Mutating a minibinder against a bacterial helix-turn-helix protein

The target is a bacterial helix-turn-helix domain-containing protein.

Target sequence: MEIKDIIKHIHCYMELQNNAERITQEDMAKRIGISKRAYSEYYRGNNKPLGMKVLLRMLNKLTNDEIIKIVRMWQEDETRGRKREKKEKII

Starting binder sequence: PSEAEVKREVNAIIKRSVERVIKAANKAVETGDWREVDKAKKELTREVAEVLRRSGIKRLYKKVGKKLARAIRRMGRYIELLLKMQ

Here is the predicted structure of the unmutated complex.
């Protein structure tokens, strides 16, 4: 799983919590304190590092259970990434 | 009831149903049992229809119907993303 999947998940969750109304990428960016351009790049799967403050703001939009789930999925994604890097070295 | 009161009731129903669907969907990805998600969506539809029927304000049916459809669509999107993250 990539950062874009986490971004899309949080975006959808926040829309549901917004009375199931659409939140534009511009509005999402404003809520988490980054530029619209930066948000769009994360949303599209550009693998830029997230700032720690931005990450914490995003996590603070979620329930406790969802925070735990995202942290666990990130751990699994890191494991999958190490396997991919191992395969690339073998080639 | 006023148009504003109807909208507030519909929003409250959607809010409760969102919380129910999120909780049920997170369980369903672990158990494979989606019955509680389906029940939550059906109850959302029934509760909104009852508020509209009780209100007698027929001009709201289309607007509230669109809001309901959008809520159900976003619930589906959330579930799709949960499954992708498995």
């Amino acid at each position: 799983m990539e950062i874009k999947d986490i971004i899309k998940h949080i975006h959808c969750y926040m829309e549901l919590q917004n009375n199931a109304e659409r939140i534009t990428q511009e509005d999402m960016a404003k809520r988490i304190g980054i530029s619209k351009r930066a948000y769009s790049e994360y949303y599209r799967g550009n693998n830029k590092p997230l700032g720690m403050k931005v990450l914490l703001r995003m996590l603070n939009k979620l329930t406790n259970d969802e925070i735990i789930k995202i942290v666990r999925m990130w751990q699994e994604d890191e494991t999958r990434g190490r396997k991919r890097e191992k395969k690339e070295k073998i080639i | 009831p006023s148009e504003a009161e109807v909208k507030r009731e519909v929003n409250a129903i959607i809010k409760r149903s969102v919380e129910r669907v999120i909780k049920a969907a997170n369980k369903a990805v672990e158990t494979g049992d989606w019955r509680e998600v389906d029940k939550a969506k059906k109850e959302l539809t029934r509760e909104v229809a009852e508020v509209l029927r009780r209100s007698g304000i027929k001009r709201l049916y289309k607007k509230v119907g669109k809001k309901l459809a959008r809520a159900i669509r976003r619930m589906g999107r959330y579930i799709e993303l949960l499954l992708k993250m498995q």

Every structure and binding label here comes from computed prediction, not measurement.

Each mutant is built on and compared with the best binder so far, called the reference. Choose one label for N26H in the starting binder: beneficial, detrimental, or neutral?

Prediction: Neutral. On binder helix 1, N26 only grazes target E66 and K69. Histidine rests against E66 and hydrogen-bonds to it, but this brings no clear advantage, and the reference stays.

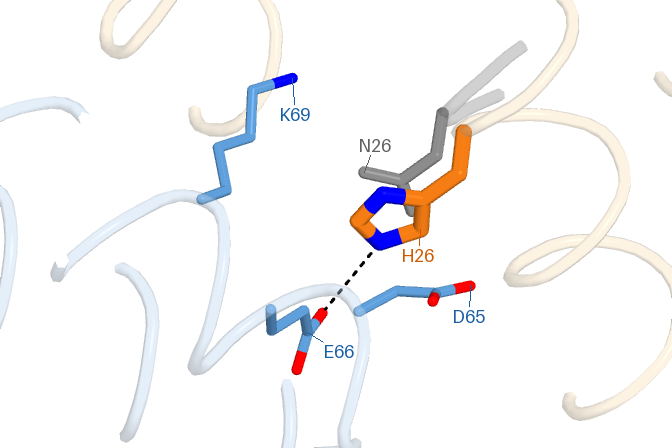
N26H beside target D65, E66 and K69, with the old side chain gray, the new one orange and target residues blue. Each close-up shows one of several predicted models, with close polar atoms joined by dashes; some don't hold up in repeat predictions, and the text doesn't count them.

Consider K15A with G76R. Does the pair raise, lower, or preserve binding?

Prediction: Raises it. On helix 1, K15 has no lasting contact, while alanine brushes target N19. Position 76, on helix 3, has none before or after. Binder I14 and K67 now engage target N19, and binder E19 hydrogen-bonds to target Q17. The smaller residue may let this region settle closer, though neither mutation is tested alone. Both are carried forward.

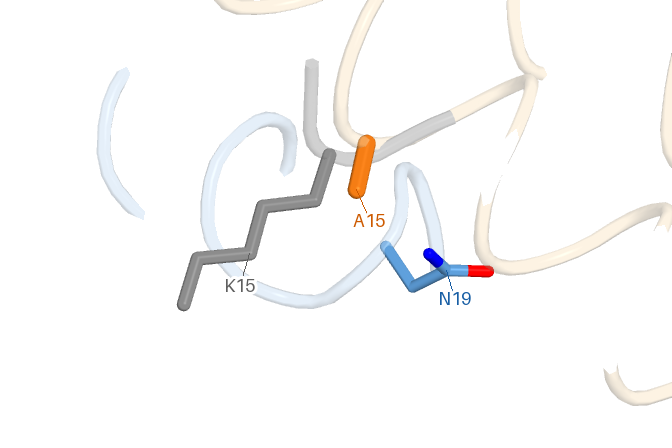
K15A beside target N19.

Does the mutant with A71I, M85L and Q86L bind less well than the reference?

Prediction: Yes, less well. On helix 3, I71 presses on target A20, which alanine only skims, and L85 trades target M73 for D5 and I6. Terminal L86 makes fuller contact with target K69. However, binder N11 and I14 lose interactions with target N19, and binder I22 leaves target L16. Added bulk at 71 may disturb the fit. The reference stays.

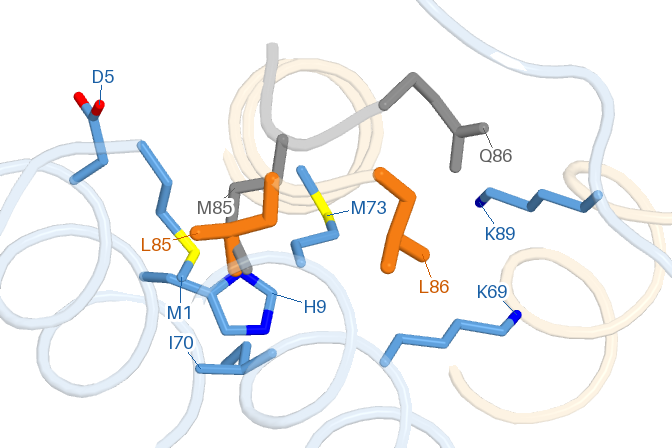
M85L and Q86L with target residues including M1, D5, H9, K69 and M73.

Is the combination of I22P, R70Y and M85A beneficial, detrimental, or neutral?

Prediction: Strongly detrimental. P22 keeps target Y13 but loses L16, and proline may distort helix 1. On helix 3, Y70 replaces a salt bridge to target E21 with packing and a hydrogen bond to target E15. A85 sheds most of methionine's contacts while gaining a backbone hydrogen bond with target R80. Any of these could contribute, and none is kept.

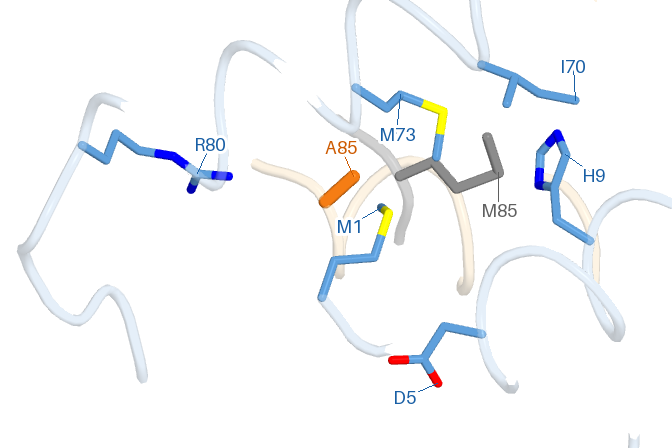
M85A with target residues including M1, H9, I70, M73 and R80.

Consider A15K, V29A and R76G together. Do they raise, lower, or preserve binding?

Prediction: They lower it. Positions 15 and 76 revert, and the hydrogen bonds from binder E19 and K67 to target Q17 and N19 disappear, supporting the value of the earlier pair. A29, on helix 1, also loses valine's light touch on target K69, so the reversions may not be the whole cause. The reference stays.

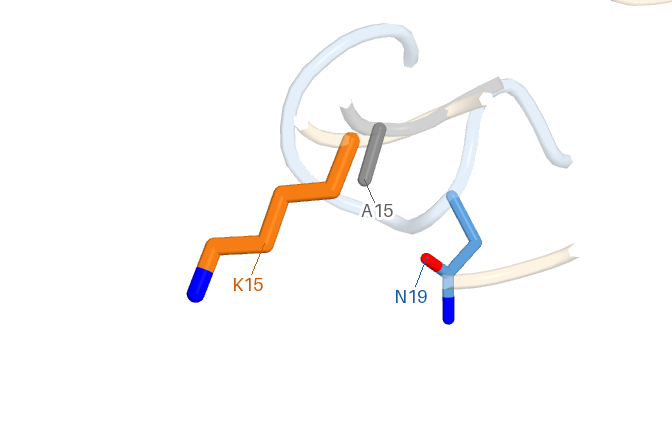
A15K beside target N19.

Does the mutant with N26H, V29Y and M85S bind less well than the reference?

Prediction: No, it binds better. H26 hydrogen-bonds to target E66 and lies against K69. Y29 reaches beyond valine to cover target K69 and M73 and hydrogen-bond to E76, while binder E30 forms a salt bridge with target K69. S85 gives up target H9 and I70 but gains a backbone hydrogen bond with R80. Since N26H alone is neutral in the starting binder, tyrosine is a plausible contributor, though its effect is not isolated. All three are carried forward.

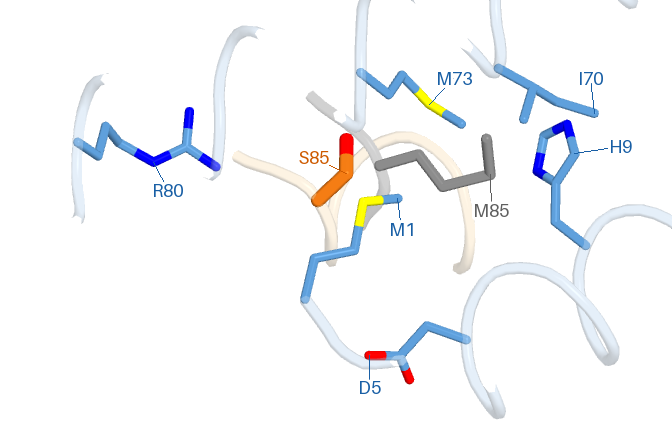
M85S with target residues including M1, H9, I70, M73 and R80.

Which label fits I72L, Y78F and S85L together: beneficial, detrimental, or neutral?

Prediction: Strongly detrimental. On helix 3, Y78 nestles among target H9, C12, Y13 and L16 and hydrogen-bonds to E66. Phenylalanine, lacking the hydroxyl, loses E66 and C12. L85 loses the backbone bond with target R80, and position 72 stays off the interface. The lost hydrogen bonds, including binder Y29's to target E76, may explain the drop. None is kept.

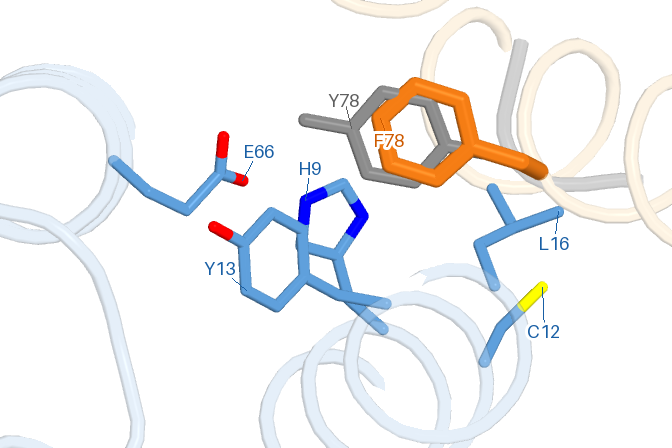
Y78F among target H9, C12, Y13, L16 and E66.

Consider S2T. Does it raise, lower, or preserve binding?

Prediction: Preserves it. Neither serine nor threonine in this N-terminal loop holds on to the target, so the interface probably notices little. The reference keeps S2.

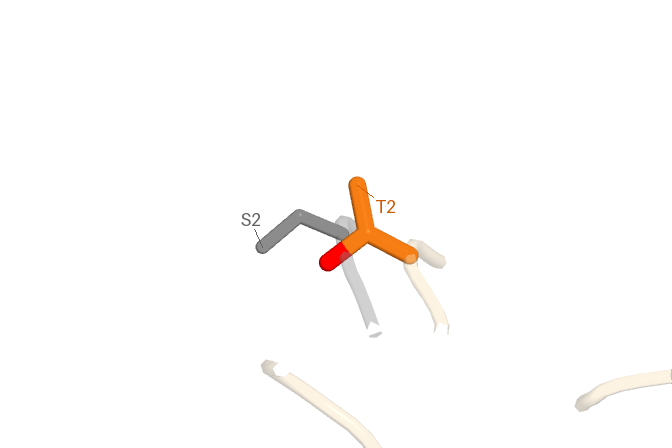
S2T, with no target residue near enough to draw.

Does the mutant with Y29A and R54K bind less well than the reference?

Prediction: Yes, far less well. Alanine loses tyrosine's contacts with target K69, M73 and E76, and binder H26 and Y78 lose packing against target E66. Position 54, on helix 2, makes no stable contact with either side chain, so removing tyrosine is the likelier cause. The reference stays.

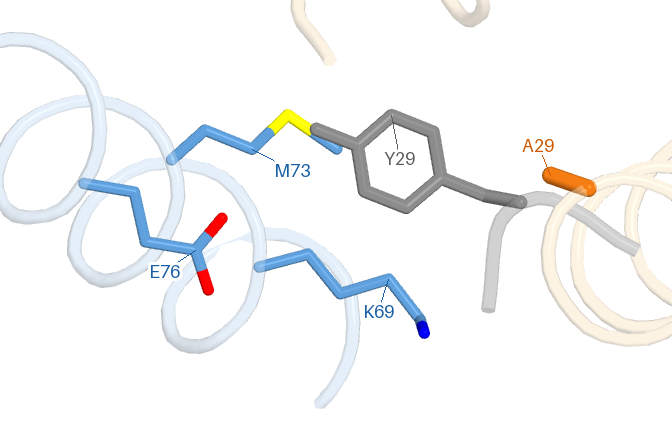
Y29A beside target K69, M73 and E76.

Choose one label for L81I: beneficial, detrimental, or neutral?

Prediction: Beneficial. This helix 3 residue keeps target C12 and exchanges K8 for H9. Isoleucine branches nearer the backbone and may fit this patch better. Yet binder Y78 and L82 both lose contact with target H9, so the contacts do not fully explain the gain. L81I is carried forward.

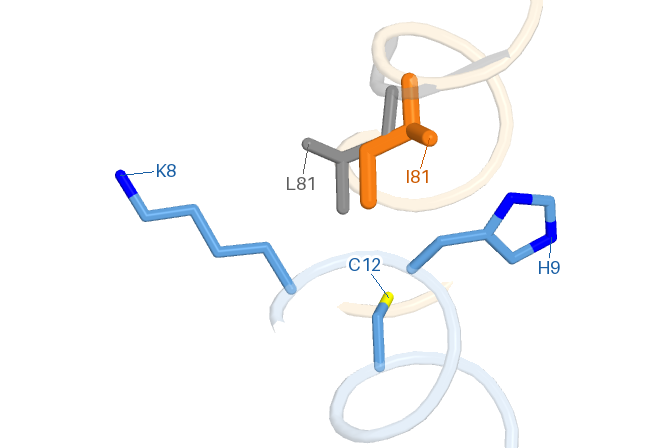
L81I beside target K8, H9 and C12.

Consider V18N, A71V and Y78E together. Do they raise, lower, or preserve binding?

Prediction: They lower it sharply. No reliable bound arrangement emerges, so the new contacts are unknown. In the reference, V18 on helix 1 and Y78 both cover target L16, while A71 skims target A20. Polar replacements probably suit that leucine poorly, and E78 could repel target E66. None is kept.

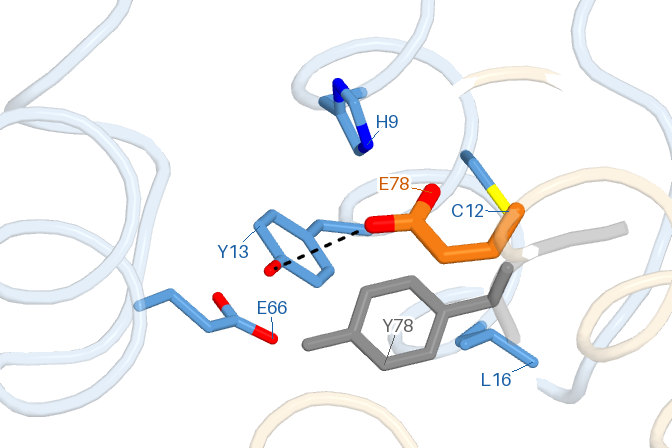
Y78E with target H9, C12, Y13, L16 and E66.

Does the R74D mutant bind less well than the reference?

Prediction: Yes, far less well. From helix 3, R74 stretches across target A20, E21 and R22 and forms a salt bridge with E15. Aspartate touches target L16 instead and brings a negative charge near E15. Lost reach and charge repulsion probably both matter. R74 stays.

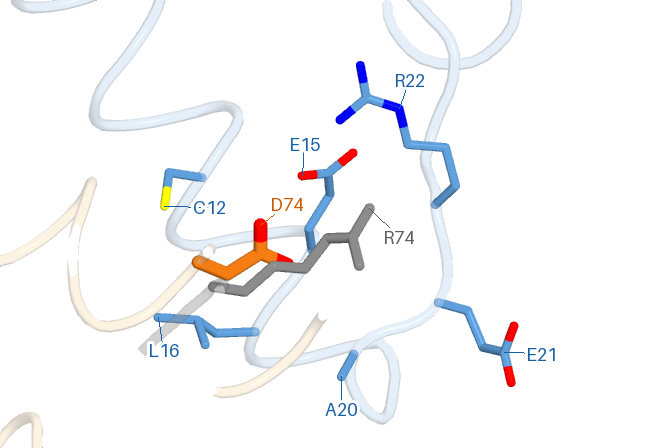
R74D with target C12, E15, L16, A20, E21 and R22.

Is R70H with Y78R beneficial, detrimental, or neutral?

Prediction: Strongly detrimental. The mutant cannot be placed on the target with confidence. Histidine, shorter and mostly uncharged, is unlikely to replace R70's salt bridge to target E21, and R78 would put charge where an aromatic ring meets target Y13 and L16. Neither is kept.

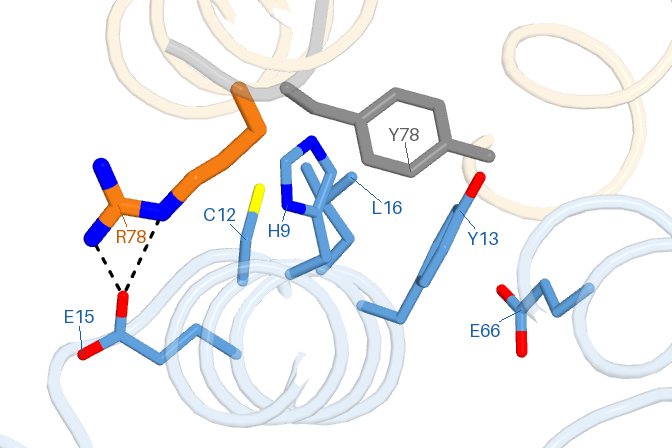
Y78R with target H9, C12, Y13, E15, L16 and E66.

Consider V18I with H26E. Does the pair raise, lower, or preserve binding?

Prediction: Lowers it greatly. The modelled complex is too uncertain to supply contacts. In the reference, H26 lies against target D65 and E66, which could repel glutamate. Isoleucine might also crowd target L16 where valine fits. The reference stays.

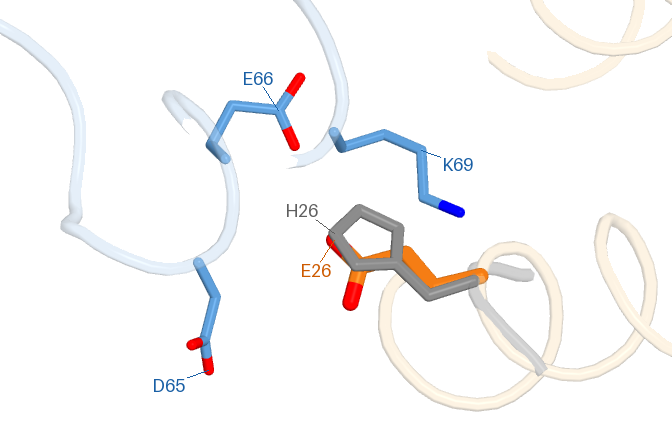
H26E with target D65, E66 and K69.

Does the mutant with Y29R, R77Y and Y78W bind less well than the reference?

Prediction: Yes, far less well. No dependable binding geometry is found. In the reference, these positions hydrogen-bond to target E76, Y43 and E66, respectively, and R77 on helix 3 also rests on target C12. R29 might repel target K69, and W78 might be too bulky, but the effects cannot be separated. None is kept.

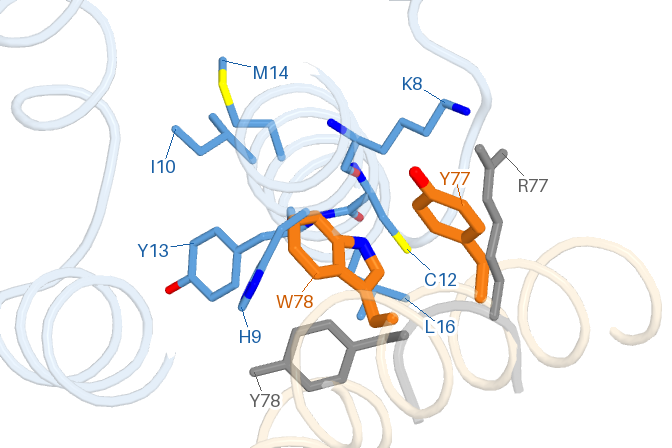
Y78W and R77Y, with the mutant laid onto the reference pose, near target residues including H9, C12, Y13 and L16.

Which label fits Y29G with R70Y: beneficial, detrimental, or neutral?

Prediction: Strongly detrimental. Glycine gives up all of Y29's contacts and may weaken helix 1. Y70 spreads over target E15, A20, E21 and R22 and hydrogen-bonds to E15, but forfeits the E21 salt bridge. The new packing apparently cannot offset the losses. The reference stays.

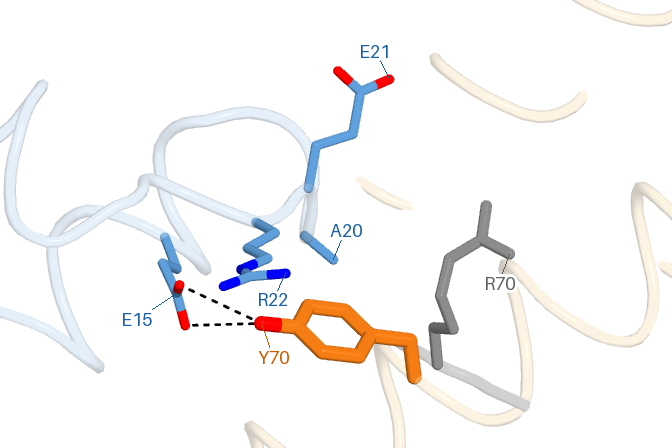
R70Y beside target E15, A20, E21 and R22.

Consider K67E with R70S. Does the pair raise, lower, or preserve binding?

Prediction: Lowers it sharply. K67 and R70, on helix 3, both form salt bridges with target E21, and neither replacement keeps a lasting contact. The binder shifts, and its N11 and I14 leave target N19. The positive charges probably help hold this end in place. Neither mutation is kept.

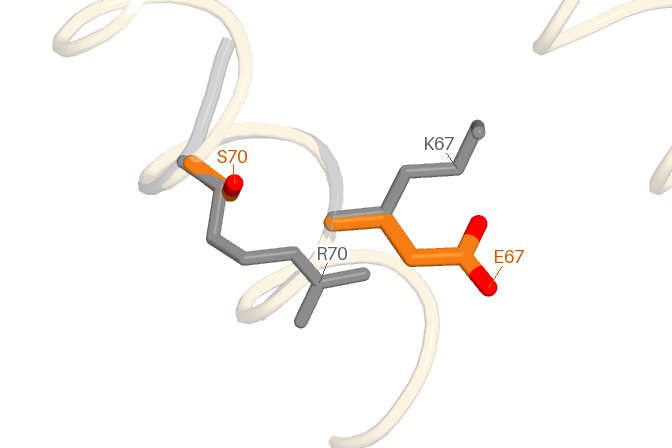
K67E and R70S, with the old binder laid onto the new pose and no target residue near enough to draw.

The best design carries K15A, N26H, V29Y, G76R, L81I and M85S, and is predicted to bind far better than the start, with a confidently modelled interface.

Final binder sequence: PSEAEVKREVNAIIARSVERVIKAAHKAYETGDWREVDKAKKELTREVAEVLRRSGIKRLYKKVGKKLARAIRRMRRYIEILLKSQ

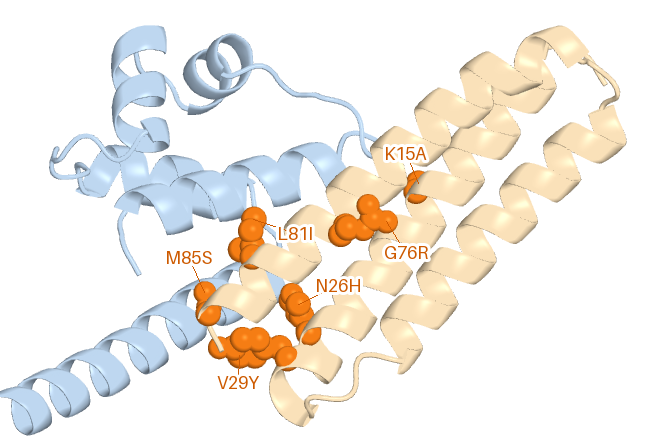
The final complex, with the target pale blue, the binder pale orange and side chains that differ from the start as orange spheres.

The predictions favor a nonpolar center on binder helices 1 and 3, with V18, I22, Y78 and I81 covering target H9, C12, Y13 and L16, and isoleucine preferred to leucine at 81. They also favor rings that both pack and hydrogen-bond: binder Y78 and H26 at target E66, and binder Y29 across target K69, M73 and E76.

At the other end, they favor long, positive side chains at binder 67, 70 and 74, facing target E21 and E15, with the clearest evidence for R74. Binder A15, introduced with R76, accompanies closer contact around target N19 and Q17.

The predictions argue against negative charge facing the target's acidic patches, shrinking Y29, replacing Y78, and putting proline or glycine in helix 1, although most of this evidence comes from combined mutations.